User: A phenylalanine lies on an exposed strand of my target, the CRISPR-associated endoribonuclease Cas2 from Gammaproteobacteria. How does this 94-residue minibinder meet it?

Target: MSQYIICYDISCAKRLRKAAKILQGVAIRVQKSVYLLVASERELKKCWQQLVSIVSDSEDLLTCYCVPAHSPLQMFGANVLQEGLFWSGLVEPIKANNMA

Starting binder: SLSSASVEISAIVIPLSPSKLLVILPVRASGKRLKKVYVIDLDDPDGFDRMREAFLEAFRERFGDSPDSEEEYRRFKESLDEIIEEIREYVRSR

Backbone model:
């Protein structure tokens, strides 16, 4: 089991709702368009394939970062307390979308 | 803070490794939203400055030339610099 932060920037409301629906079933929302996924690599790949199938390669951004075990999550600025609680995870960053 | 109804920012900061820091910056201004993500290389002495410039550029691109865009940009820059200083202090305490 590993921990991943999945971020997206989706310009279309229809695609945005689809991405949120996929992630809210398997992950904890850290804030709008940012999710913490605690999963095996196999489960991540399945979730990732679903997300890739709905995003636009020219209009949207989709990234995934591996989070080390026990890594703290800190928040600063306005609305410091956001939706959801946060976990620390281990591991290397994974970028499937090449944030071009 | 409560008086900044036109520009609100926060930062979510997550260490990815001893040298890499994930920063997620949600922004609200003019009824619009922007979320920018940046990974700072803490071994780069210019890492925070590069992040700052990336966030400033992203804000300007998303919020364009509106009647209040100059004032919003100035307020964004001030709030961003305060948050960056908090992040620098957090990094120093590690």
């Amino acid at each position: 089991m590993s921990q991943y932060i999945i971020c997206y920037d989706i310009s279309c409301a229809k695609r945005l709702r689809k991405a949120a629906k996929i992630l809210q079933g398997v992950a904890i929302r850290v804030q709008k368009s940012v999710y913490l996924l605690v999963a095996s690599e196999r489960e991540l790949k399945k979730c990732w394939q679903q997300l890739v199938s709905i995003v636009s390669d020219s209009e949207d951004l989709l990234t995934c970062y591996c989070v080390p075990a026990h890594s703290p999550l800190q928040m600063f600025g306005a609305n410091v307390l956001q939706e959801g609680l946060f976990w620390s995870g281990l591991v290397e960053p994974i970028k499937a979308n090449n944030m071009a | 803070s409560l008086s900044s109804a036109s520009v609100e920012i926060s930062a979510i900061v997550i260490p990815l490794s001893p040298s890499k820091l994930l920063v997620i910056l949600p922004v609200r201004a003019s009824g619009k939203r922007l979320k920018k993500v940046y990974v700072i290389d803490l071994d780069d002495p210019d890492g925070f400055d590069r992040m700052r410039e990336a966030f400033l550029e992203a804000f300007r691109e998303r919020f364009g030339d509106s009647p209040d865009s100059e004032e919003e940009y100035r307020r964004f820059k001030e709030s961003l610099d305060e948050i960056i200083e908090e992040i620098r202090e957090y990094v120093r305490s590690r």

Model: That is target Phe76. The binder's first strand pairs with its strand, and the binder's second helix covers its ring. The rest of the binder's sheet lies against target Ile5, Cys7, Val34 and Tyr65. All structures and outcomes here are computed predictions, and real binding may differ.

User: What does Ile14Ala do to the binder?

Model: Predicted binding is reduced. Ile14, on the first strand, nestles among target Ile5, Val67 and Leu73. Alanine probably leaves that hydrophobic patch underfilled, and the complex can no longer be placed reliably. The starting sequence remains the best design so far.

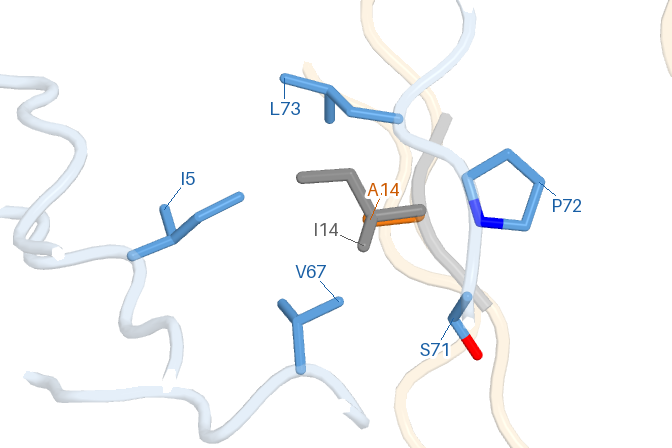
Ile14Ala near target Ile5, Val67 and Leu73, with the old side chain gray, the new one orange and target residues blue. Each close-up shows one of several predicted models, with close polar atoms joined by dashes; the description keeps to bonds found in a majority of the models.

User: And Pro15Phe, next door?

Model: Predicted binding is essentially unchanged, so the substitution is not kept. Phenylalanine preserves the backbone hydrogen bond to target Ser71 but loses proline's contact with target Pro72.

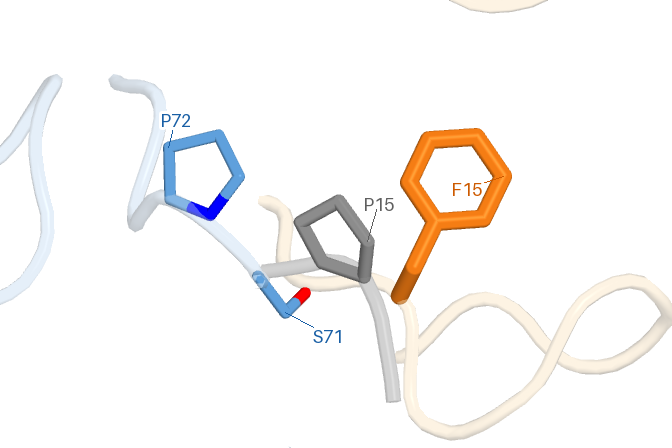
Pro15Phe beside target Ser71 and Pro72.

User: What about a polar residue there, Pro15Asn?

Model: This design is about as likely to bind, by the model, and proline stays. Again the bond to target Ser71 survives while the Pro72 contact goes. Such different side chains faring alike suggests that this position contributes mainly through its backbone.

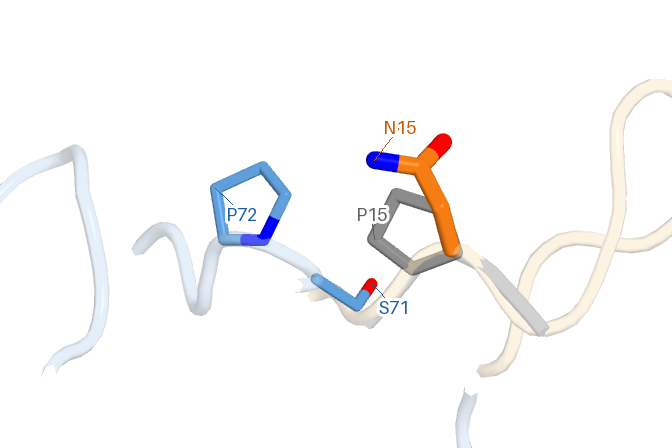
Pro15Asn beside target Ser71 and Pro72.

User: How does Leu22Arg fare?

Model: It is predicted to weaken binding greatly and is discarded. Leu22, on the second strand, rests against target Ile5 and Tyr65. Arginine yields no dependable binding arrangement, plausibly because burying a charge against these hydrophobic side chains is costly.

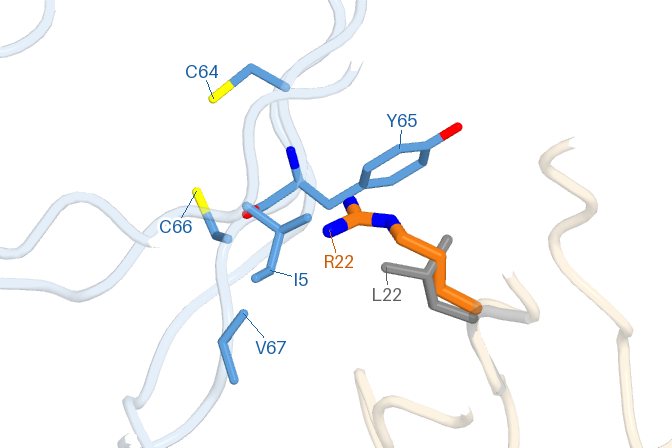
Leu22Arg, with the variant laid onto the earlier design's pose, near target Ile5, Tyr65 and Val67.

User: What about Ile9Thr/Arg28His/Arg33Gln?

Model: The design is less likely to bind, by the model, and is dropped. Binder Ile9 had a backbone hydrogen bond with target Ala78, Arg28 grazed target Asn79 and Gln82, and Arg33 lay against the like-charged target Lys32. Removing that repulsion might seem helpful, but the pose becomes uncertain, and no single substitution can be blamed.

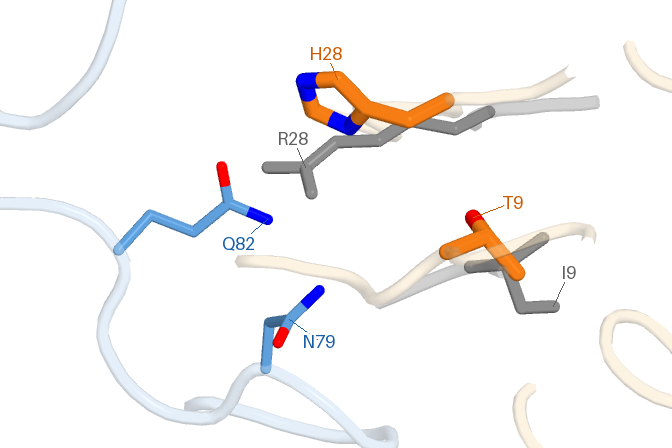
Ile9Thr and Arg28His with target Asn79 and Gln82.

User: And Val37Pro, in the third strand?

Model: Predicted binding is greatly improved, making this the best design so far. Valine touched target Cys7 and Tyr65, whereas proline meets Leu61, Thr63 and Tyr65. Binder Leu16 also reaches target Val67, and binder Lys35 gains contact with target Cys7 and a backbone hydrogen bond to Asp9. Proline often disrupts strands, but here its rigid ring may shape this stretch to fit the target.

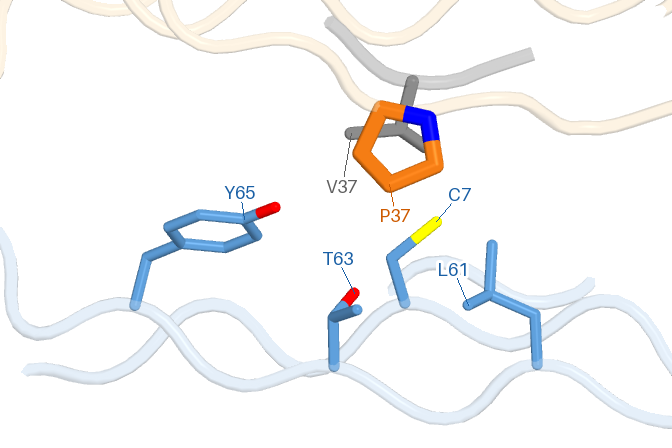
Val37Pro among target Cys7, Leu61, Thr63 and Tyr65.

User: Building on that, what does Val13Ser do?

Model: It is predicted to weaken binding, so valine stays. Serine keeps the backbone hydrogen bond with target Gln74 but gives up valine's contact with Phe76. Although binder Ala11 now touches that ring, binder Ile9 loses its bond to target Ala78, and Ile12 loses target Met75. The strand pairing seems to loosen in this design.

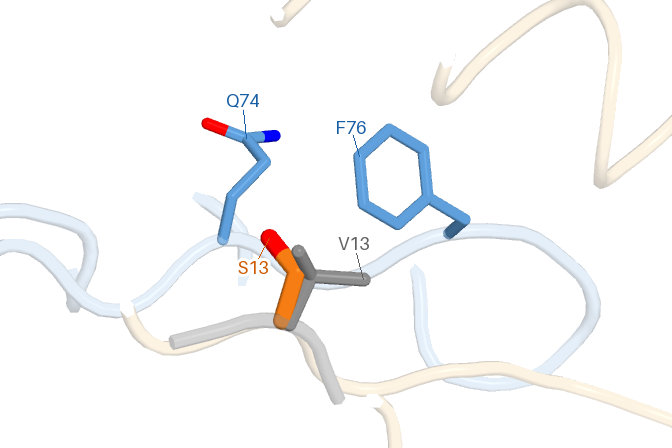
Val13Ser beside target Gln74 and Phe76.

User: What happens with Ile14Phe?

Model: The design is far less likely to bind, by the model, and is set aside. Isoleucine's fit against target Ile5, Val67 and Leu73 gives way to an unreliable pose. Phenylalanine is hydrophobic too, so its bulk or flat shape is the likely problem.

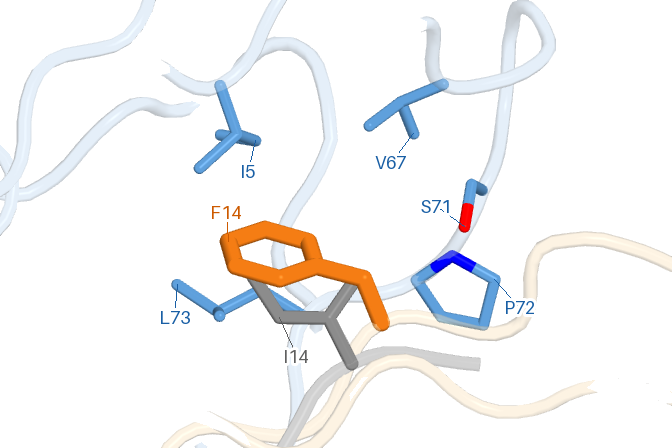
Ile14Phe near target Ile5, Val67 and Leu73.

User: And Arg62Gln, on the first helix?

Model: Predicted binding is sharply reduced, and arginine stays. In the best design so far, Arg62 forms a salt bridge with target Asp9. Neutral glutamine cannot supply that charge pairing, which may be why no convincing complex emerges.

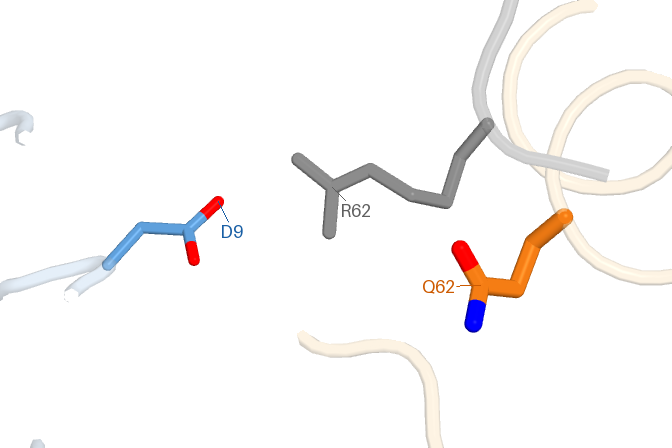
Arg62Gln with target Asp9.

User: What comes of Ile9Leu/Val13Ala/Ile14Ala?

Model: Together they are predicted to weaken binding severely and are not kept. The original residues bonded through their backbones to target Ala78 and Gln74, and touched Phe76, Ile5, Val67 and Leu73. The pose is now uncertain. Trimming neighboring hydrophobic side chains could explain it, but the individual effects cannot be separated.

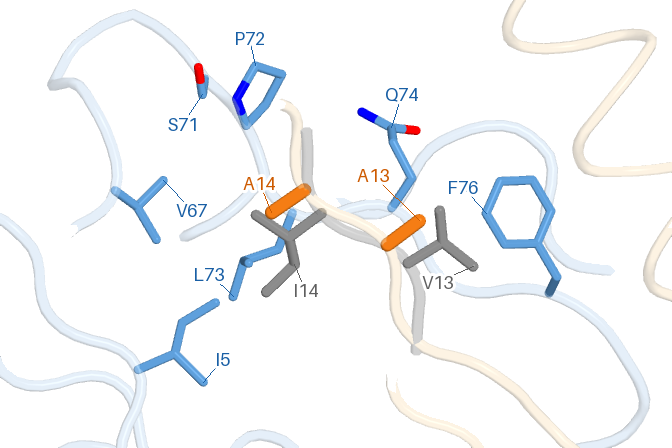
Ile14Ala and Val13Ala near target Ile5, Val67, Leu73, Gln74 and Phe76.

User: How about Ile83Leu?

Model: Predicted binding is about the same, so isoleucine stays. This second-helix residue shifts its contact from target Gly77 to Phe76, apparently an even trade between similar side chains.

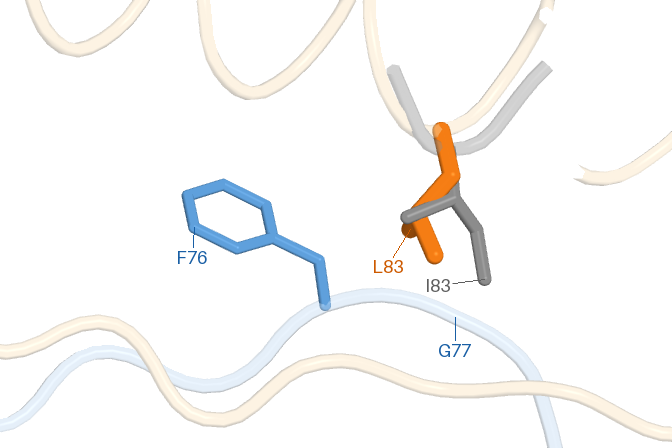
Ile83Leu near target Phe76 and Gly77.

User: And Lys35Leu?

Model: This design is much more likely to bind, by the model, and becomes the best design so far. On the third strand, lysine touched target Cys7, Asp9, Ser33 and Val34, with hydrogen bonds to Asp9 and the Lys32 backbone. Leucine retains just the Cys7 and Ser33 contacts, so added contacts cannot explain the gain. An uncharged side chain may simply be easier to bury beside the cysteine.

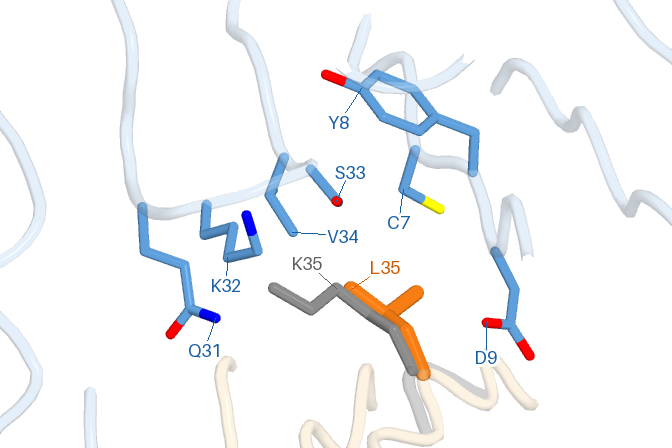
Lys35Leu near target Cys7, Asp9, Lys32, Ser33 and Val34.

User: What does Ile14Ala do in this background?

Model: Predicted binding is roughly unchanged this time, and isoleucine is retained. Alanine only brushes target Ile5, Ser71 and Pro72, leaving Val67 and Leu73. Binder Ile83 loses target Gly77, while binder Leu35 gains contact and a backbone hydrogen bond with target Asp9. With Pro37 and Leu35 in place, the binder may depend less on filling this patch.

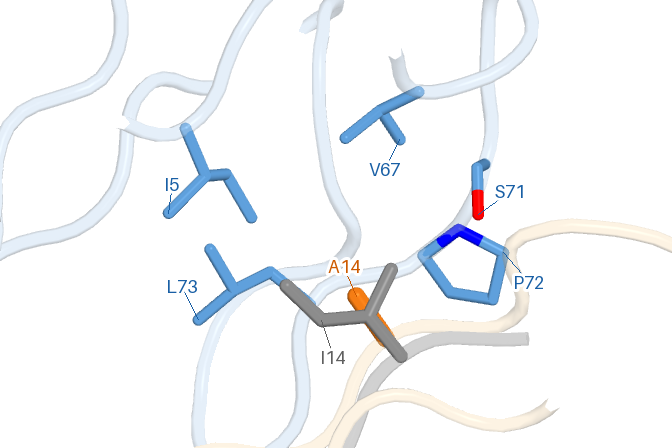
Ile14Ala near target Ile5, Val67, Ser71, Pro72 and Leu73.

User: What about Ile9Tyr?

Model: Predicted binding is reduced, so it is not adopted. The backbone hydrogen bond to target Ala78 disappears, tyrosine only skims target Asn79, and binder Ile24 loses target Cys7. The large ring may fit poorly at this end of the strand.

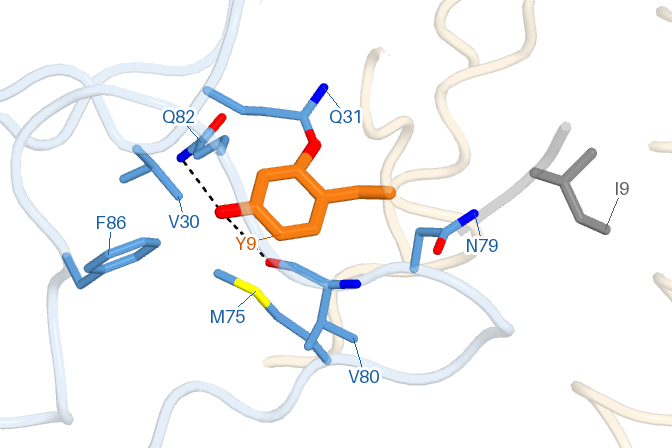
Ile9Tyr, with the old binder laid onto the new pose, near target Gln31, Met75 and Asn79.

User: And Ser93Ala?

Model: The design is about equally likely to bind, by the model, and serine stays. Neither residue makes lasting contact with the target from this end of the second helix.

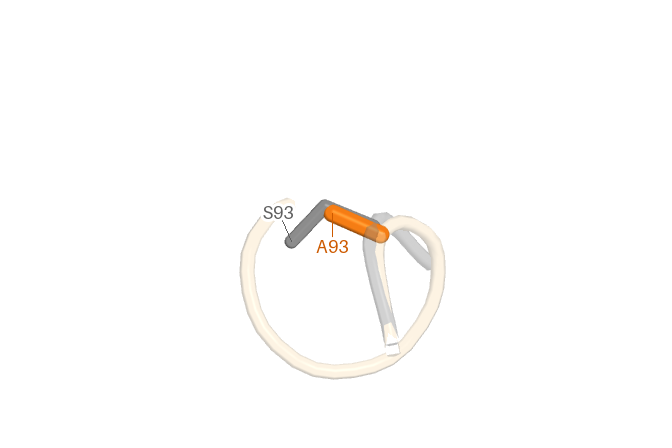
Ser93Ala, with no target residue close enough to be drawn.

User: How does Pro15Phe/Arg28Glu/Phe55Met do?

Model: It leaves predicted binding essentially unchanged and is not carried forward. Binder position 15 again keeps its bond to target Ser71 and loses Pro72, while binder Leu35 picks up target Asp9. Positions 28 and 55 have no stable target contact before or after, which may explain why even a charge reversal is tolerated.

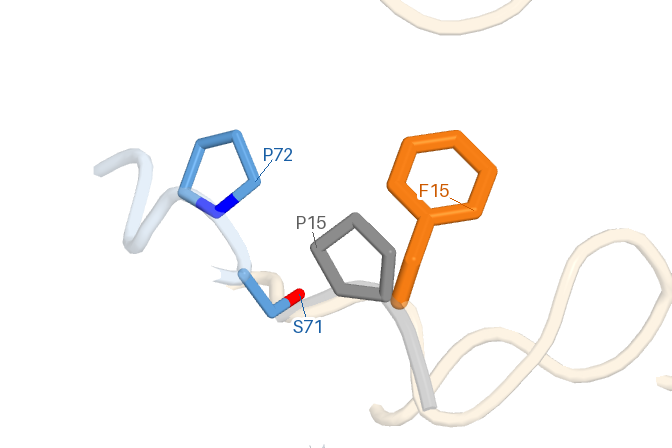
Pro15Phe beside target Ser71 and Pro72.

User: And Ile9Ala/Val13Ser/Pro26Ser?

Model: The combination is predicted to strengthen binding, giving a new best design so far. On the second strand, Ser26 hydrogen-bonds to target Gln31, which proline merely touched. Binder Leu35 gains contact and a backbone bond with target Asp9. There are losses too: binder Ala9 gives up the bond to target Ala78 and just grazes Gly77, and Ser13 keeps its bond to target Gln74 but leaves Phe76. Binder Ile12 loses target Gln31 and Val34, and Ile24 loses target Cys7.

The new polar pairing may offset those losses, but no substitution can be credited individually. Val13Ser alone was unfavorable in an earlier background.

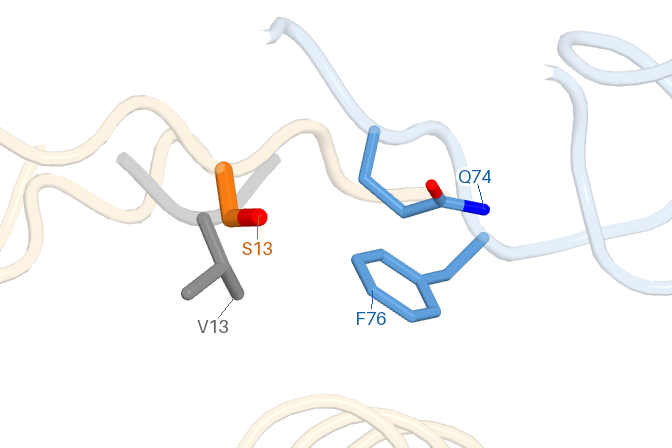
Val13Ser beside target Gln74 and Phe76.

User: What about Ser10Phe/Leu16Tyr/Arg94Phe?

Model: Predicted binding is greatly reduced, and the design is dropped. Binder position 10 extends its contacts from target Gly77 to Gln31, Ala78 and Leu81, and position 16 adds target Cys66 to Tyr65. Position 94 still has no lasting contact. Binder Ile83 reaches target Phe76, and Glu86 hydrogen-bonds to the target Gly77 backbone. These gains do not explain the decline, though the added rings might strain the fit.

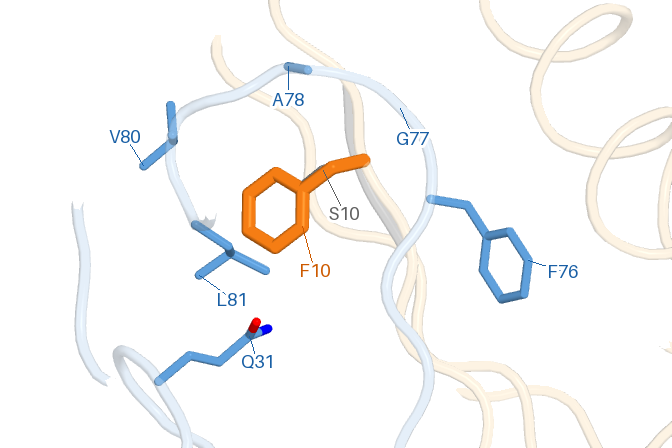
Ser10Phe near target Gln31, Gly77, Ala78 and Leu81.

User: Which design is best overall, and what does this target want?

Model: The best carries Ile9Ala/Val13Ser/Pro26Ser/Lys35Leu/Val37Pro. It is far more likely to bind than the start, by the model, and its interface is predicted with confidence.

Final binder: SLSSASVEASAISIPLSPSKLLVILSVRASGKRLLKPYVIDLDDPDGFDRMREAFLEAFRERFGDSPDSEEEYRRFKESLDEIIEEIREYVRSR

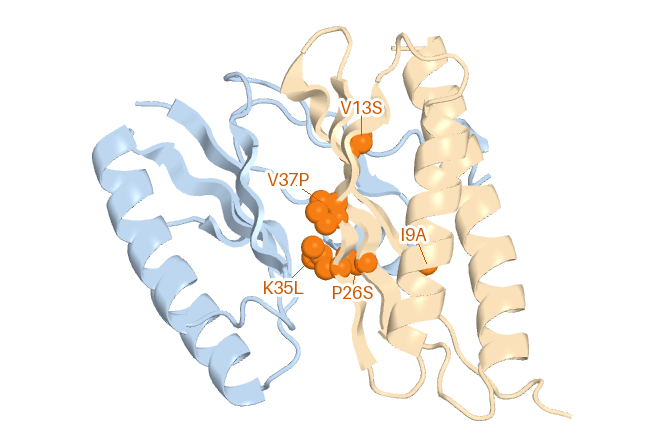
The final complex, with the target pale blue, the binder pale orange and side chains that differ from the start as orange spheres.

The predictions favor a strand whose backbone, at binder positions 11, 13 and 15, bonds to target Phe76, Gln74 and Ser71, with binder Glu86, Ile87 and Tyr90 covering the Phe76 ring. The largest predicted gains come from binder Pro37 against target Leu61 and Tyr65, and hydrophobic Leu35 against target Cys7. Also favored are a leucine at binder position 22 beside target Tyr65 and a positive Arg62 opposite target Asp9. Ile14 suits the target's Ile5, Val67 and Leu73 patch, though alanine is tolerated in a later design. Binder Ser26 pairs with target Gln31, but is supported only in combination, and the side chains at binder positions 15 and 93 seem to matter little.

The predictions argue against arginine at binder position 22, losing the charge at 62, and aromatic rings at 9 or 14, as well as the combined aromatic substitutions at 10, 16 and 94.